# Substitutions in a nanobody designed against a CdiI immunity protein

The target was a CdiI immunity protein domain-containing protein from Oxalobacteraceae.

Target sequence: MSDIESFQFFVYPAVDEGLALRLLGDLMGVLVESTDLLTERASAFAQVSCYSEGFEQGFLISWRRETAREIVQNEVLGQLSSLLKISALLEPSSESERWWLFNPNGLSEVNVRYLSDGIEVEAIE

Starting nanobody, numbered sequentially along the chain: QVQLVESGGGLVQAGGSLRLSCAASGSLTSRNNVGWYRQAPGKQRELVAAIEGRLKPKYADSVKGRFTLSRDNAKNTVYLQMNSLKPEDTAVYYCNVTRNLEYWGQGTQVTVSS

The two are predicted to dock like this:
């Protein structure tokens, strides 16, 4: 089994990366730093991707398993969405094809559509 | 658990081509993010190319138009076609596969001589 866990989600609209990573670190109980696997001081490392359509940013957070064992992704994204007043999109780890959409007002289960350079929520259900 | 094995690296003249392969021991699906990173001595590891789930491939500016990332989920393999190679492409290239767990290969050396 891999020693590295990861957590991926998409955000709309785009947020300041520094602020988002700081808040994520607070919510996850670790230090999150951008793209630096060479530093032994970082507890987690983040890759942020930008998209021209749909959800404007993708976040991929990685950490060594022993660093943060009790991360509950839905709780983290629910709080992040509320604090930043943004929407977050998460593909569940289960075999479901439906995704989770986090808004400041709540959580819903959605279908997604892939665009030329991004991903968006598909209306209905 | 997934194990990743890179191959296809080596020594090549500037202007030449190489094709890197990354064989995964487990099943790859469209839910996996796949990509290639590289690290030159004394430098930070940098993204070369990635496919994030079902989204189109993304490339570092320094390789756009020269490198092509693809994957064959039926063969559980990720490829990086590298054309018009330059000495600055010299690095160890690492395969990466991610969903809930993140896996790295051991790396394969690419050396481009002038």
């Amino acid at each position: 089994m891999s020693d590295i866990e990861s957590f991926q989600f998409f955000v709309y609209p785009a947020v300041d990366e520094g602020l988002a990573l700081r808040l994520l670190g607070d919510l996850m109980g670790v230090l999150v730093e951008s793209t630096d696997l060479l530093t032994e001081r970082a507890s987690a490392f983040a890759q942020v991707s930008c998209y021209s359509e749909g959800f404007e940013q993708g976040f991929l957070i990685s950490w060594r398993r022993e660093t943060a064992r009790e991360i509950v992704q839905n709780e983290v994204l629910g709080q992040l969405s509320s604090l930043l007043k943004i929407s977050a999109l998460l593909e569940p780890s289960s075999e479901s094809e439906r995704w989770w959409l986090f808004n400041p007002n709540g959580l819903s289960e959605v279908n997604v559509r892939y665009l030329s350079d991004g991903i968006e929520v598909e209306a209905i259900e | 658990q997934v194990q990743l094995v890179e191959s296809g690296g080596g020594l090549v003249q500037a202007g030449g081509s190489l094709r890197l392969s990354c064989a995964a021991s487990g099943s790859l699906t469209s839910r996996n993010n796949v990509g290639w990173y590289r690290q030159a001595p004394g430098k930070q590891r940098e993204l070369v190319a990635a496919i994030e789930g079902r989204l189109k491939p993304k490339y570092a500016d320094s390789v756009k138009g020269r490198f092509t990332l693809s994957r064959d989920n039926a063969k559980n393999t990720v490829y990086l076609q590298m054309n018009s190679l330059k000495p600055e492409d010299t690095a160890v290239y690492y395969c990466n596969v991610t969903r809930n767990l993140e896996y790295w290969g051991q790396g394969t050396q690419v050396t481009v001589s002038s």

Every structure described here, and every gain, loss or lack of change in binding, was estimated by computation and not measured.

## Trial 1: Arg31Ser + Leu55Asp

The Arg31Ser + Leu55Asp variant was predicted to bind far more weakly than the starting design. In CDR1, Arg31 had formed a salt bridge with the target's Glu91 and hydrogen bonds to the backbone of Pro92 and Ser94. In CDR2, Leu55 had rested against the target's Phe10, Tyr51, Tyr114 and Gly118. The variant could not be placed reliably. Either shortening the arginine or bringing a charge into that aromatic patch could have been responsible.

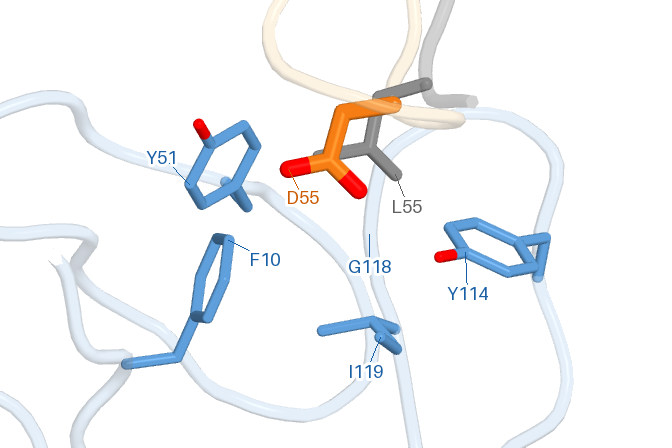
Leu55Asp overlaid on the earlier pose near target Phe10, Tyr51 and Tyr114, with the old side chain gray, the new one orange and target residues blue. These views use one predicted model apiece and draw its polar contacts as dashes; only those that persist from model to model count as bonds in the text.

## Trial 2: Tyr103Arg

With Tyr103Arg, predicted affinity was lower than that of the starting design. The tyrosine, in CDR3, had lain against the target's Ser2, and no dependable pose emerged with arginine. This modest contact hardly explained the loss, although the ring may also have supported the binder's own loop.

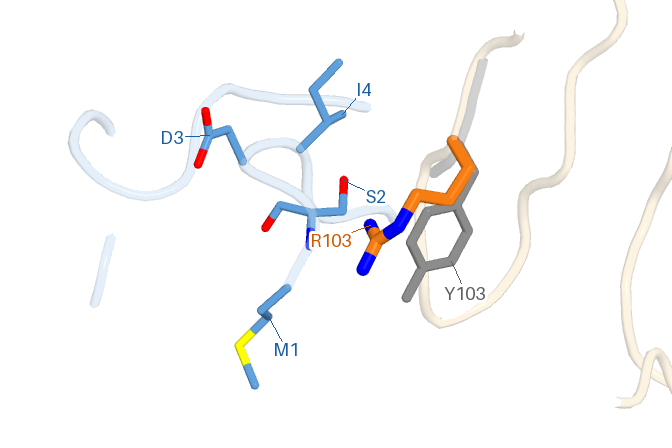
Tyr103Arg overlaid on the earlier pose beside target Met1, Ser2, Asp3 and Ile4.

## Trial 3: Arg99Tyr

Arg99Tyr was classed by the predictions as strongly affinity-lowering. Arg99, in CDR3, had bonded to the target's Ser6 through its main chain, while also hydrogen-bonding to the Pro92 backbone and touching Ser93. The variant's position on the target was uncertain. A rigid ring probably could not replace a long, flexible donor reaching toward this loop.

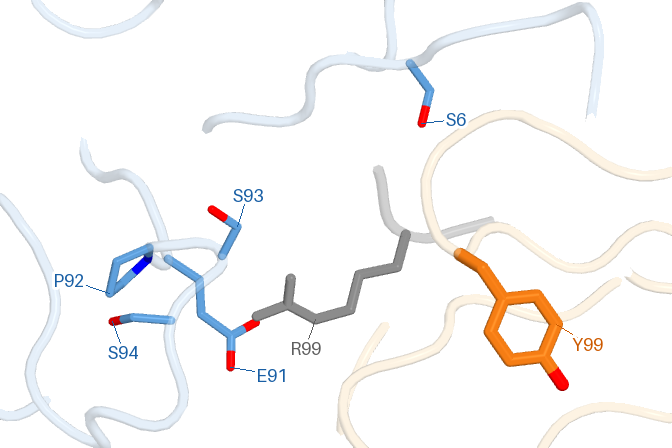
Arg99Tyr superimposed on the earlier pose near target Ser6, Pro92 and Ser93.

## Trial 4: Glu52Leu

Within the binder's CDR2, Glu52Leu greatly increased computed affinity. The glutamate had hydrogen-bonded to the target's Ser49 and Tyr51, whereas leucine nestled against Gly58. The binder's Leu47 also gained contact with target Gln47, and its Asn100 with target Ser93. The lost hydrogen bonds had probably not repaid the cost of stripping water from a carboxylate on this partly nonpolar strand surface. The variant became the best design so far.

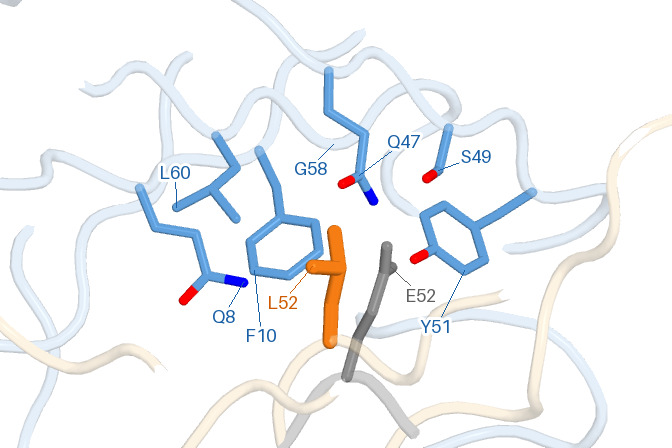
Glu52Leu among target Gln8, Phe10, Ser49, Tyr51, Gly58 and Leu60.

## Trial 5: Asn100Gly + Leu101Val

Asn100Gly + Leu101Val, both in CDR3, was expected to lower affinity relative to the Glu52Leu design. Gly100 kept the main-chain pairing with the target's Ser6, but lacked asparagine's further bond to that residue and its contact with Ser93. Val101 touched target Ser2 instead of Glu5. A looser hold on the edge of this strand may have outweighed a new contact between binder Arg31 and target Glu95, though neither substitution could be singled out.

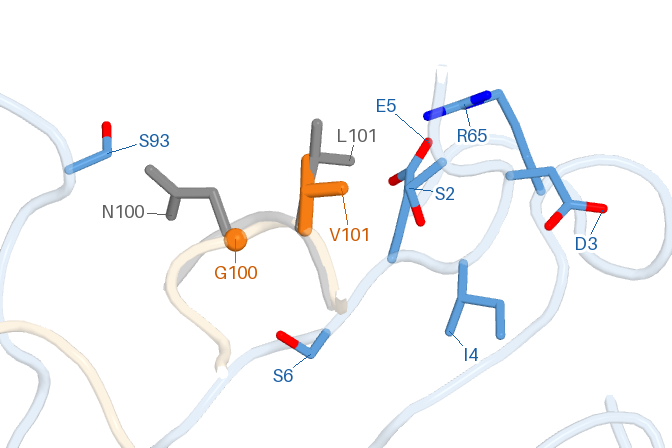
Asn100Gly + Leu101Val alongside target Ser2, Glu5, Ser6 and Ser93.

## Trial 6: Arg99Gly

The computed verdict on Arg99Gly was that it was highly detrimental. Glycine had no side chain with which to reproduce arginine's contacts with the target's Pro92 backbone and Ser93, and the complex could not be modelled with confidence. Since a bulky ring had fared just as poorly, the position seemed to depend on arginine's reach and hydrogen bonding more than on volume.

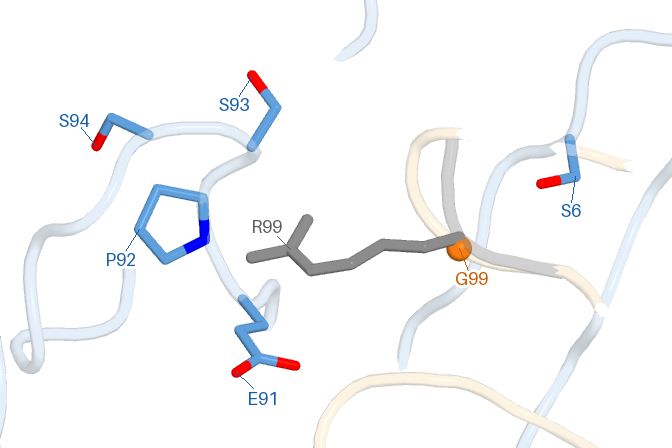
Arg99Gly overlaid on the earlier pose near target Ser6, Pro92 and Ser93.

## Trial 7: Glu102Leu

The Glu102Leu variant was predicted to bind about as well as the best design so far. This CDR3 residue kept both its main-chain pairing and its packing with the target's Ile4, and exchanged a hydrogen bond to Ser62 for simple contact. Binder Asn100 no longer touched target Ser93. The backbone interaction apparently mattered more than the charge, and Glu102 was retained.

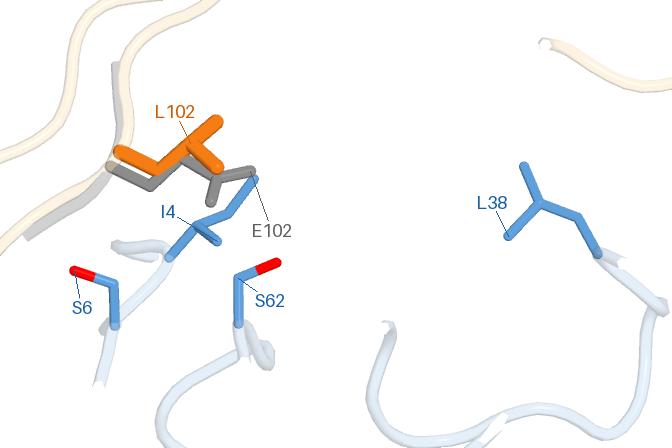
Glu102Leu beside target Ile4, Ser6, Leu38 and Ser62.

## Trial 8: Leu52Asp + Glu102Met

Against the best design so far, Leu52Asp + Glu102Met had much lower predicted affinity. Asp52 gave up the target's Gly58 and restored the hydrogen bonds to Ser49 and Tyr51, while binder Leu47 lost contact with target Gln47. Met102 stayed paired with target Ile4 and lay against Leu60 and Ser62 without the former side-chain hydrogen bond. Because position 102 had tolerated leucine, the returning carboxylate at 52 was the likelier cause, although it was not tested alone.

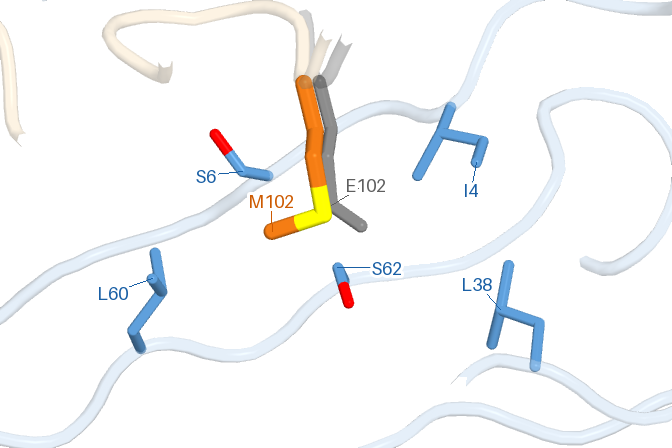
Glu102Met beside target Ile4, Leu38, Leu60 and Ser62.

## Trial 9: Leu52Met + Leu55Ala

The predictions marked Leu52Met + Leu55Ala as sharply affinity-lowering. The two CDR2 leucines had covered the target's Gly58 and the aromatic patch around Phe10, and their replacement left no trustworthy pose. Alanine was presumably too short to fill that patch, but the contribution of the more flexible methionine could not be separated.

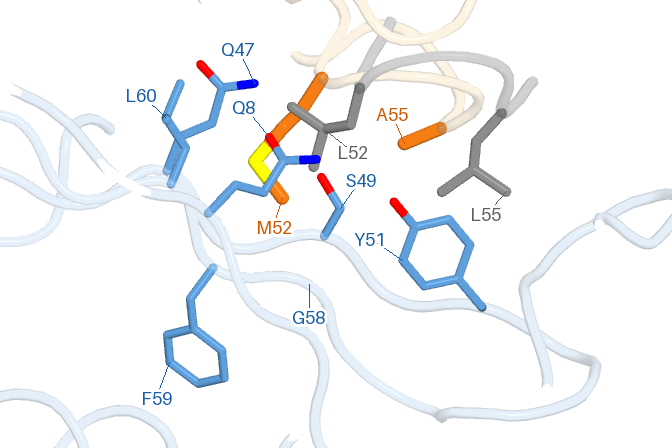
Leu52Met + Leu55Ala with target Gln8, Ser49, Tyr51, Gly58 and Leu60.

## Trial 10: Leu55Ile

Leu55Ile greatly decreased the binder's modelled affinity. Isoleucine preserved contact with the target's Phe10, Tyr51, Tyr114 and Gly118 and even added Asp117 and Ile119, so the contacts did not account for the result. Branching next to the backbone may have strained CDR2 or spoiled the fit, suggesting that shape mattered here as well as hydrophobicity.

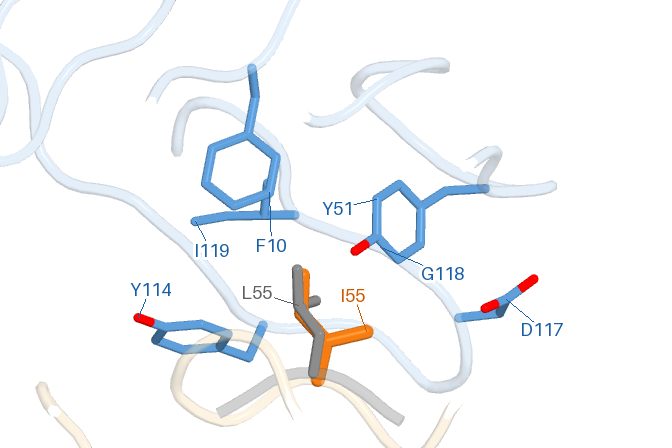
Leu55Ile among target Phe10, Tyr51, Tyr114, Asp117, Gly118 and Ile119.

## Trial 11: Leu101Asn

Leu101Asn was expected to weaken binding. Asparagine left the target's Glu5, touched Ser2 and made a hydrogen bond to Arg65 in a helix. Valine had shown the same shift from Glu5 to Ser2, which suggested that leucine's packing along Glu5 was worth more than either alternative. The Glu52Leu design remained the best so far.

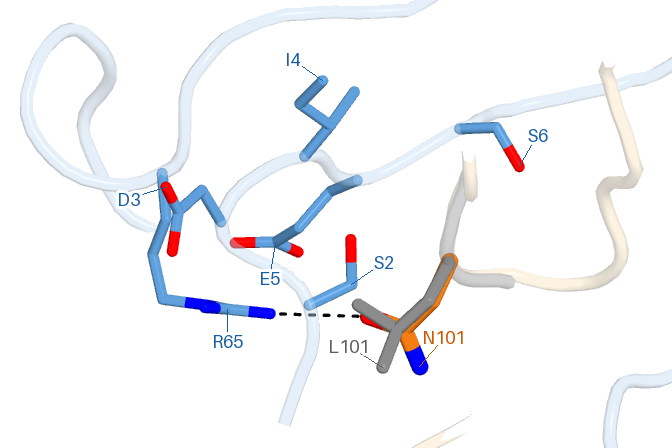
Leu101Asn near target Ser2, Glu5 and Arg65.

## Trial 12: Arg54Lys + Lys58Leu

The CDR2 pair Arg54Lys + Lys58Leu was judged, by prediction, to be very detrimental. Arg54 had leaned on the target's Tyr114. Lys58 had lain against target Tyr51, hydrogen-bonded to the Cys50 backbone and formed a salt bridge with Asp117. No convincing pose was found for the variant. Lysine preserved the charge at 54, whereas leucine could make neither polar interaction at 58, making the latter the more plausible cause.

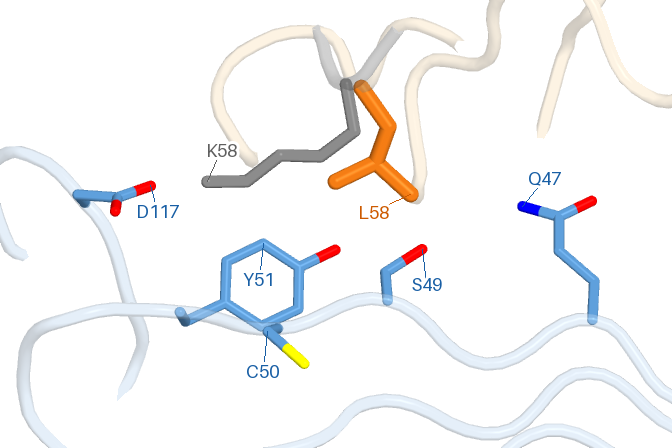
Lys58Leu superimposed on the earlier pose near target Cys50, Tyr51 and Asp117.

## Trial 13: Leu52Phe

The Leu52Phe variant bound about as well as the best design so far, according to the predictions. The ring rested on the target's Ser49 and Leu60 in place of Gly58. The site evidently had room for a larger nonpolar group with different packing, but this brought no clear advantage and Leu52 was kept.

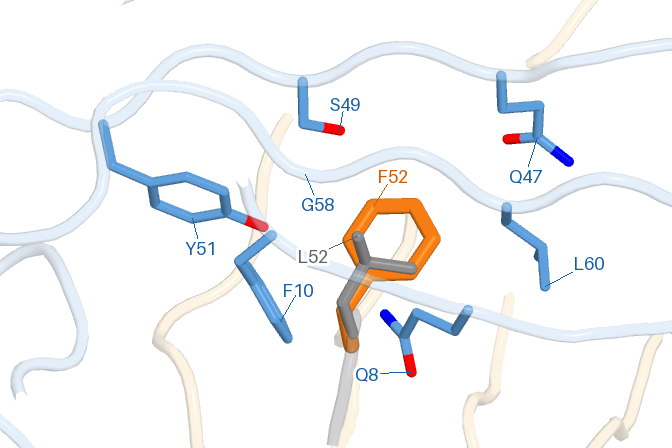
Leu52Phe among target Phe10, Ser49, Tyr51, Gly58 and Leu60.

## Trial 14: Ser30Asp

Ser30Asp gave higher predicted affinity than the best design so far. Neither residue at this CDR1 position made steady contact with the target. Elsewhere, binder Arg31 and Asn100 gained hydrogen bonds to the backbone of target Glu95 and Ser93, respectively, and binder Asn33 came against target Leu60. Aspartate may therefore have acted indirectly, by adjusting the loop's conformation. It was carried forward with Glu52Leu.

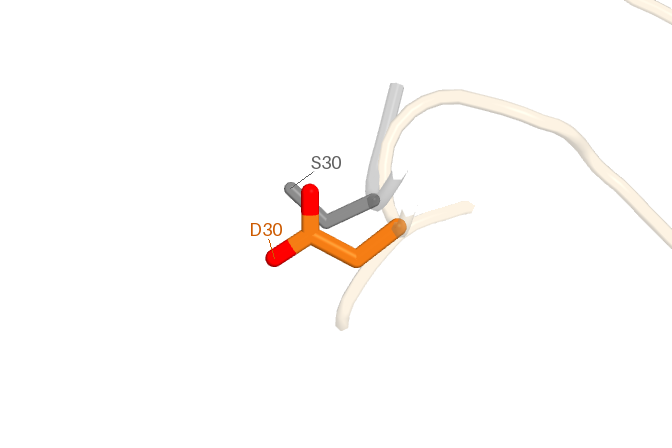
Ser30Asp, with no target residue near enough to be drawn.

## Trial 15: Leu55Ser

Leu55Ser was computed to be strongly affinity-lowering, and the variant had no well-defined placement. A small hydroxyl-bearing side chain was unlikely to cover the target's Phe10, Tyr51, Tyr114 and Gly118 as leucine had. Together with the isoleucine result, this pointed to a site that required both nonpolar bulk and a particular shape.

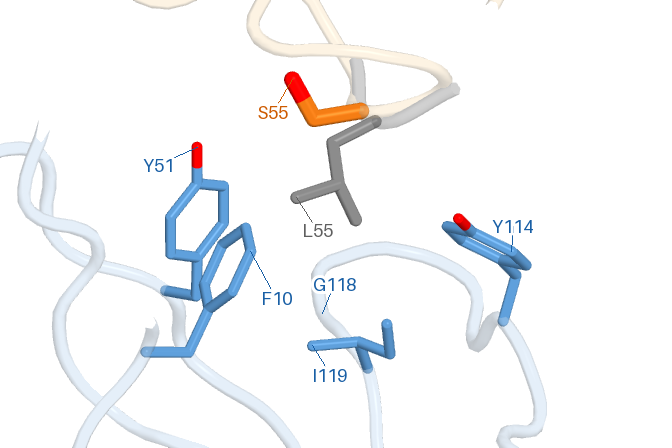
Leu55Ser overlaid on the earlier pose near target Phe10, Tyr51, Tyr114 and Gly118.

## Trial 16: Asn33Ser + Arg54Lys

Asn33Ser + Arg54Lys increased the binder's predicted affinity. In CDR1, Ser33 kept the hydrogen bond to the target's Gln8 but no longer touched Leu60, while Lys54 maintained the contact with target Tyr114. Binder Leu52 gained target Gln8 and Phe10, and binder Leu55 gained Ile119, although framework Arg45 lost contact with target Asp36. The smaller side chains may have let CDR2 settle more closely, but neither could be credited alone. Both were carried forward, and the tolerance of Lys54 here further implicated Lys58Leu in trial 12.

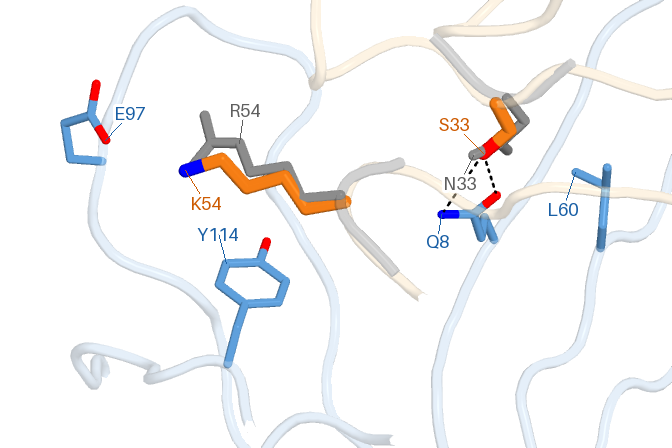
Asn33Ser + Arg54Lys with target Gln8, Leu60, Glu97 and Tyr114.

## Trial 17: Ser33Thr

Ser33Thr was expected to reduce affinity severely. Serine had hydrogen-bonded to the target's Gln8, and although threonine also carries a hydroxyl, its complex could not be placed with any certainty. Since the larger asparagine had been accommodated, the difficulty probably lay in branching close to the backbone and not in size alone.

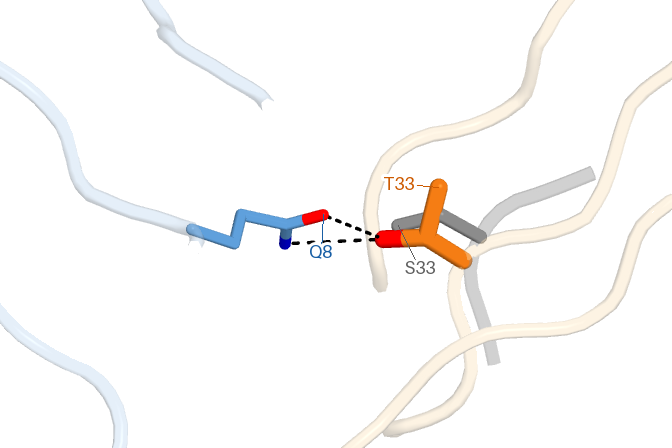
Ser33Thr beside target Gln8.

## Trial 18: Leu52Ile

The modelled verdict on Leu52Ile was that it was markedly detrimental. Leucine by then touched the target's Gln8, Phe10, Gly58 and Leu60, whereas isoleucine reached only Gln8 and Phe10. Binder Leu55 also lost target Ile119, and new hydrogen bonds from binder Arg99 to target Ser6 and Ser93 did not compensate. As phenylalanine had been tolerated, isoleucine's early branch seemed the likely obstacle. Leu52 was retained.

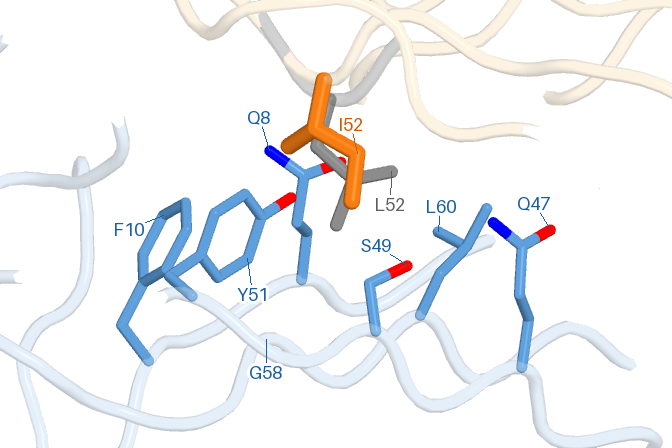
Leu52Ile among target Gln8, Phe10, Gly58 and Leu60.

## The resulting design

The best design overall was that of trial 16, carrying Ser30Asp + Asn33Ser + Glu52Leu + Arg54Lys. Its interface was modelled with confidence, and it was predicted to bind far better than the starting nanobody.

Final sequence: QVQLVESGGGLVQAGGSLRLSCAASGSLTDRNSVGWYRQAPGKQRELVAAILGKLKPKYADSVKGRFTLSRDNAKNTVYLQMNSLKPEDTAVYYCNVTRNLEYWGQGTQVTVSS

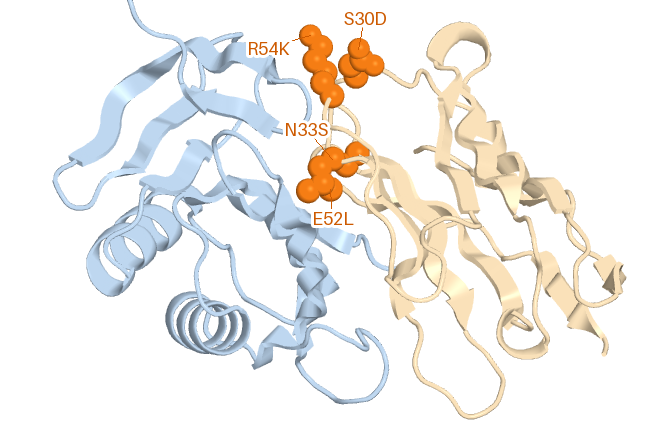
The whole final complex, with the target pale blue, the binder pale orange and the side chains that differ from the start shown as orange spheres.

## What the target favored in a binder

The predictions favored nonpolar CDR2 side chains of the appropriate shape on the target's strands. Binder position 52, facing Gln8, Phe10, Gly58 and Leu60, suited leucine or phenylalanine over an acidic residue. At position 55, against Phe10, Tyr51 and Tyr114, leucine outperformed every variant tried.

Around this core, the models favored long, positively charged side chains. Binder Arg31 and Arg99 engaged the target's acidic loop from Glu91 to Ser96, and Lys58 bridged to Asp117, although only Arg99 was tested alone. CDR3 paired with target Ile4 and Ser6 through the main chain of positions 102 and 100. Position 102 accepted glutamate or leucine, while Leu101 and Tyr103 were best left unchanged. Aspartate was preferred to serine at 30 despite making no steady contact, and Ser33, bonded to target Gln8, was favored in combination with Lys54.

The predictions argued against burying a carboxylate at 52, shrinking Leu55, removing the basic side chains, and introducing β-branched residues at 33, 52 or 55, however conservative those substitutions appeared.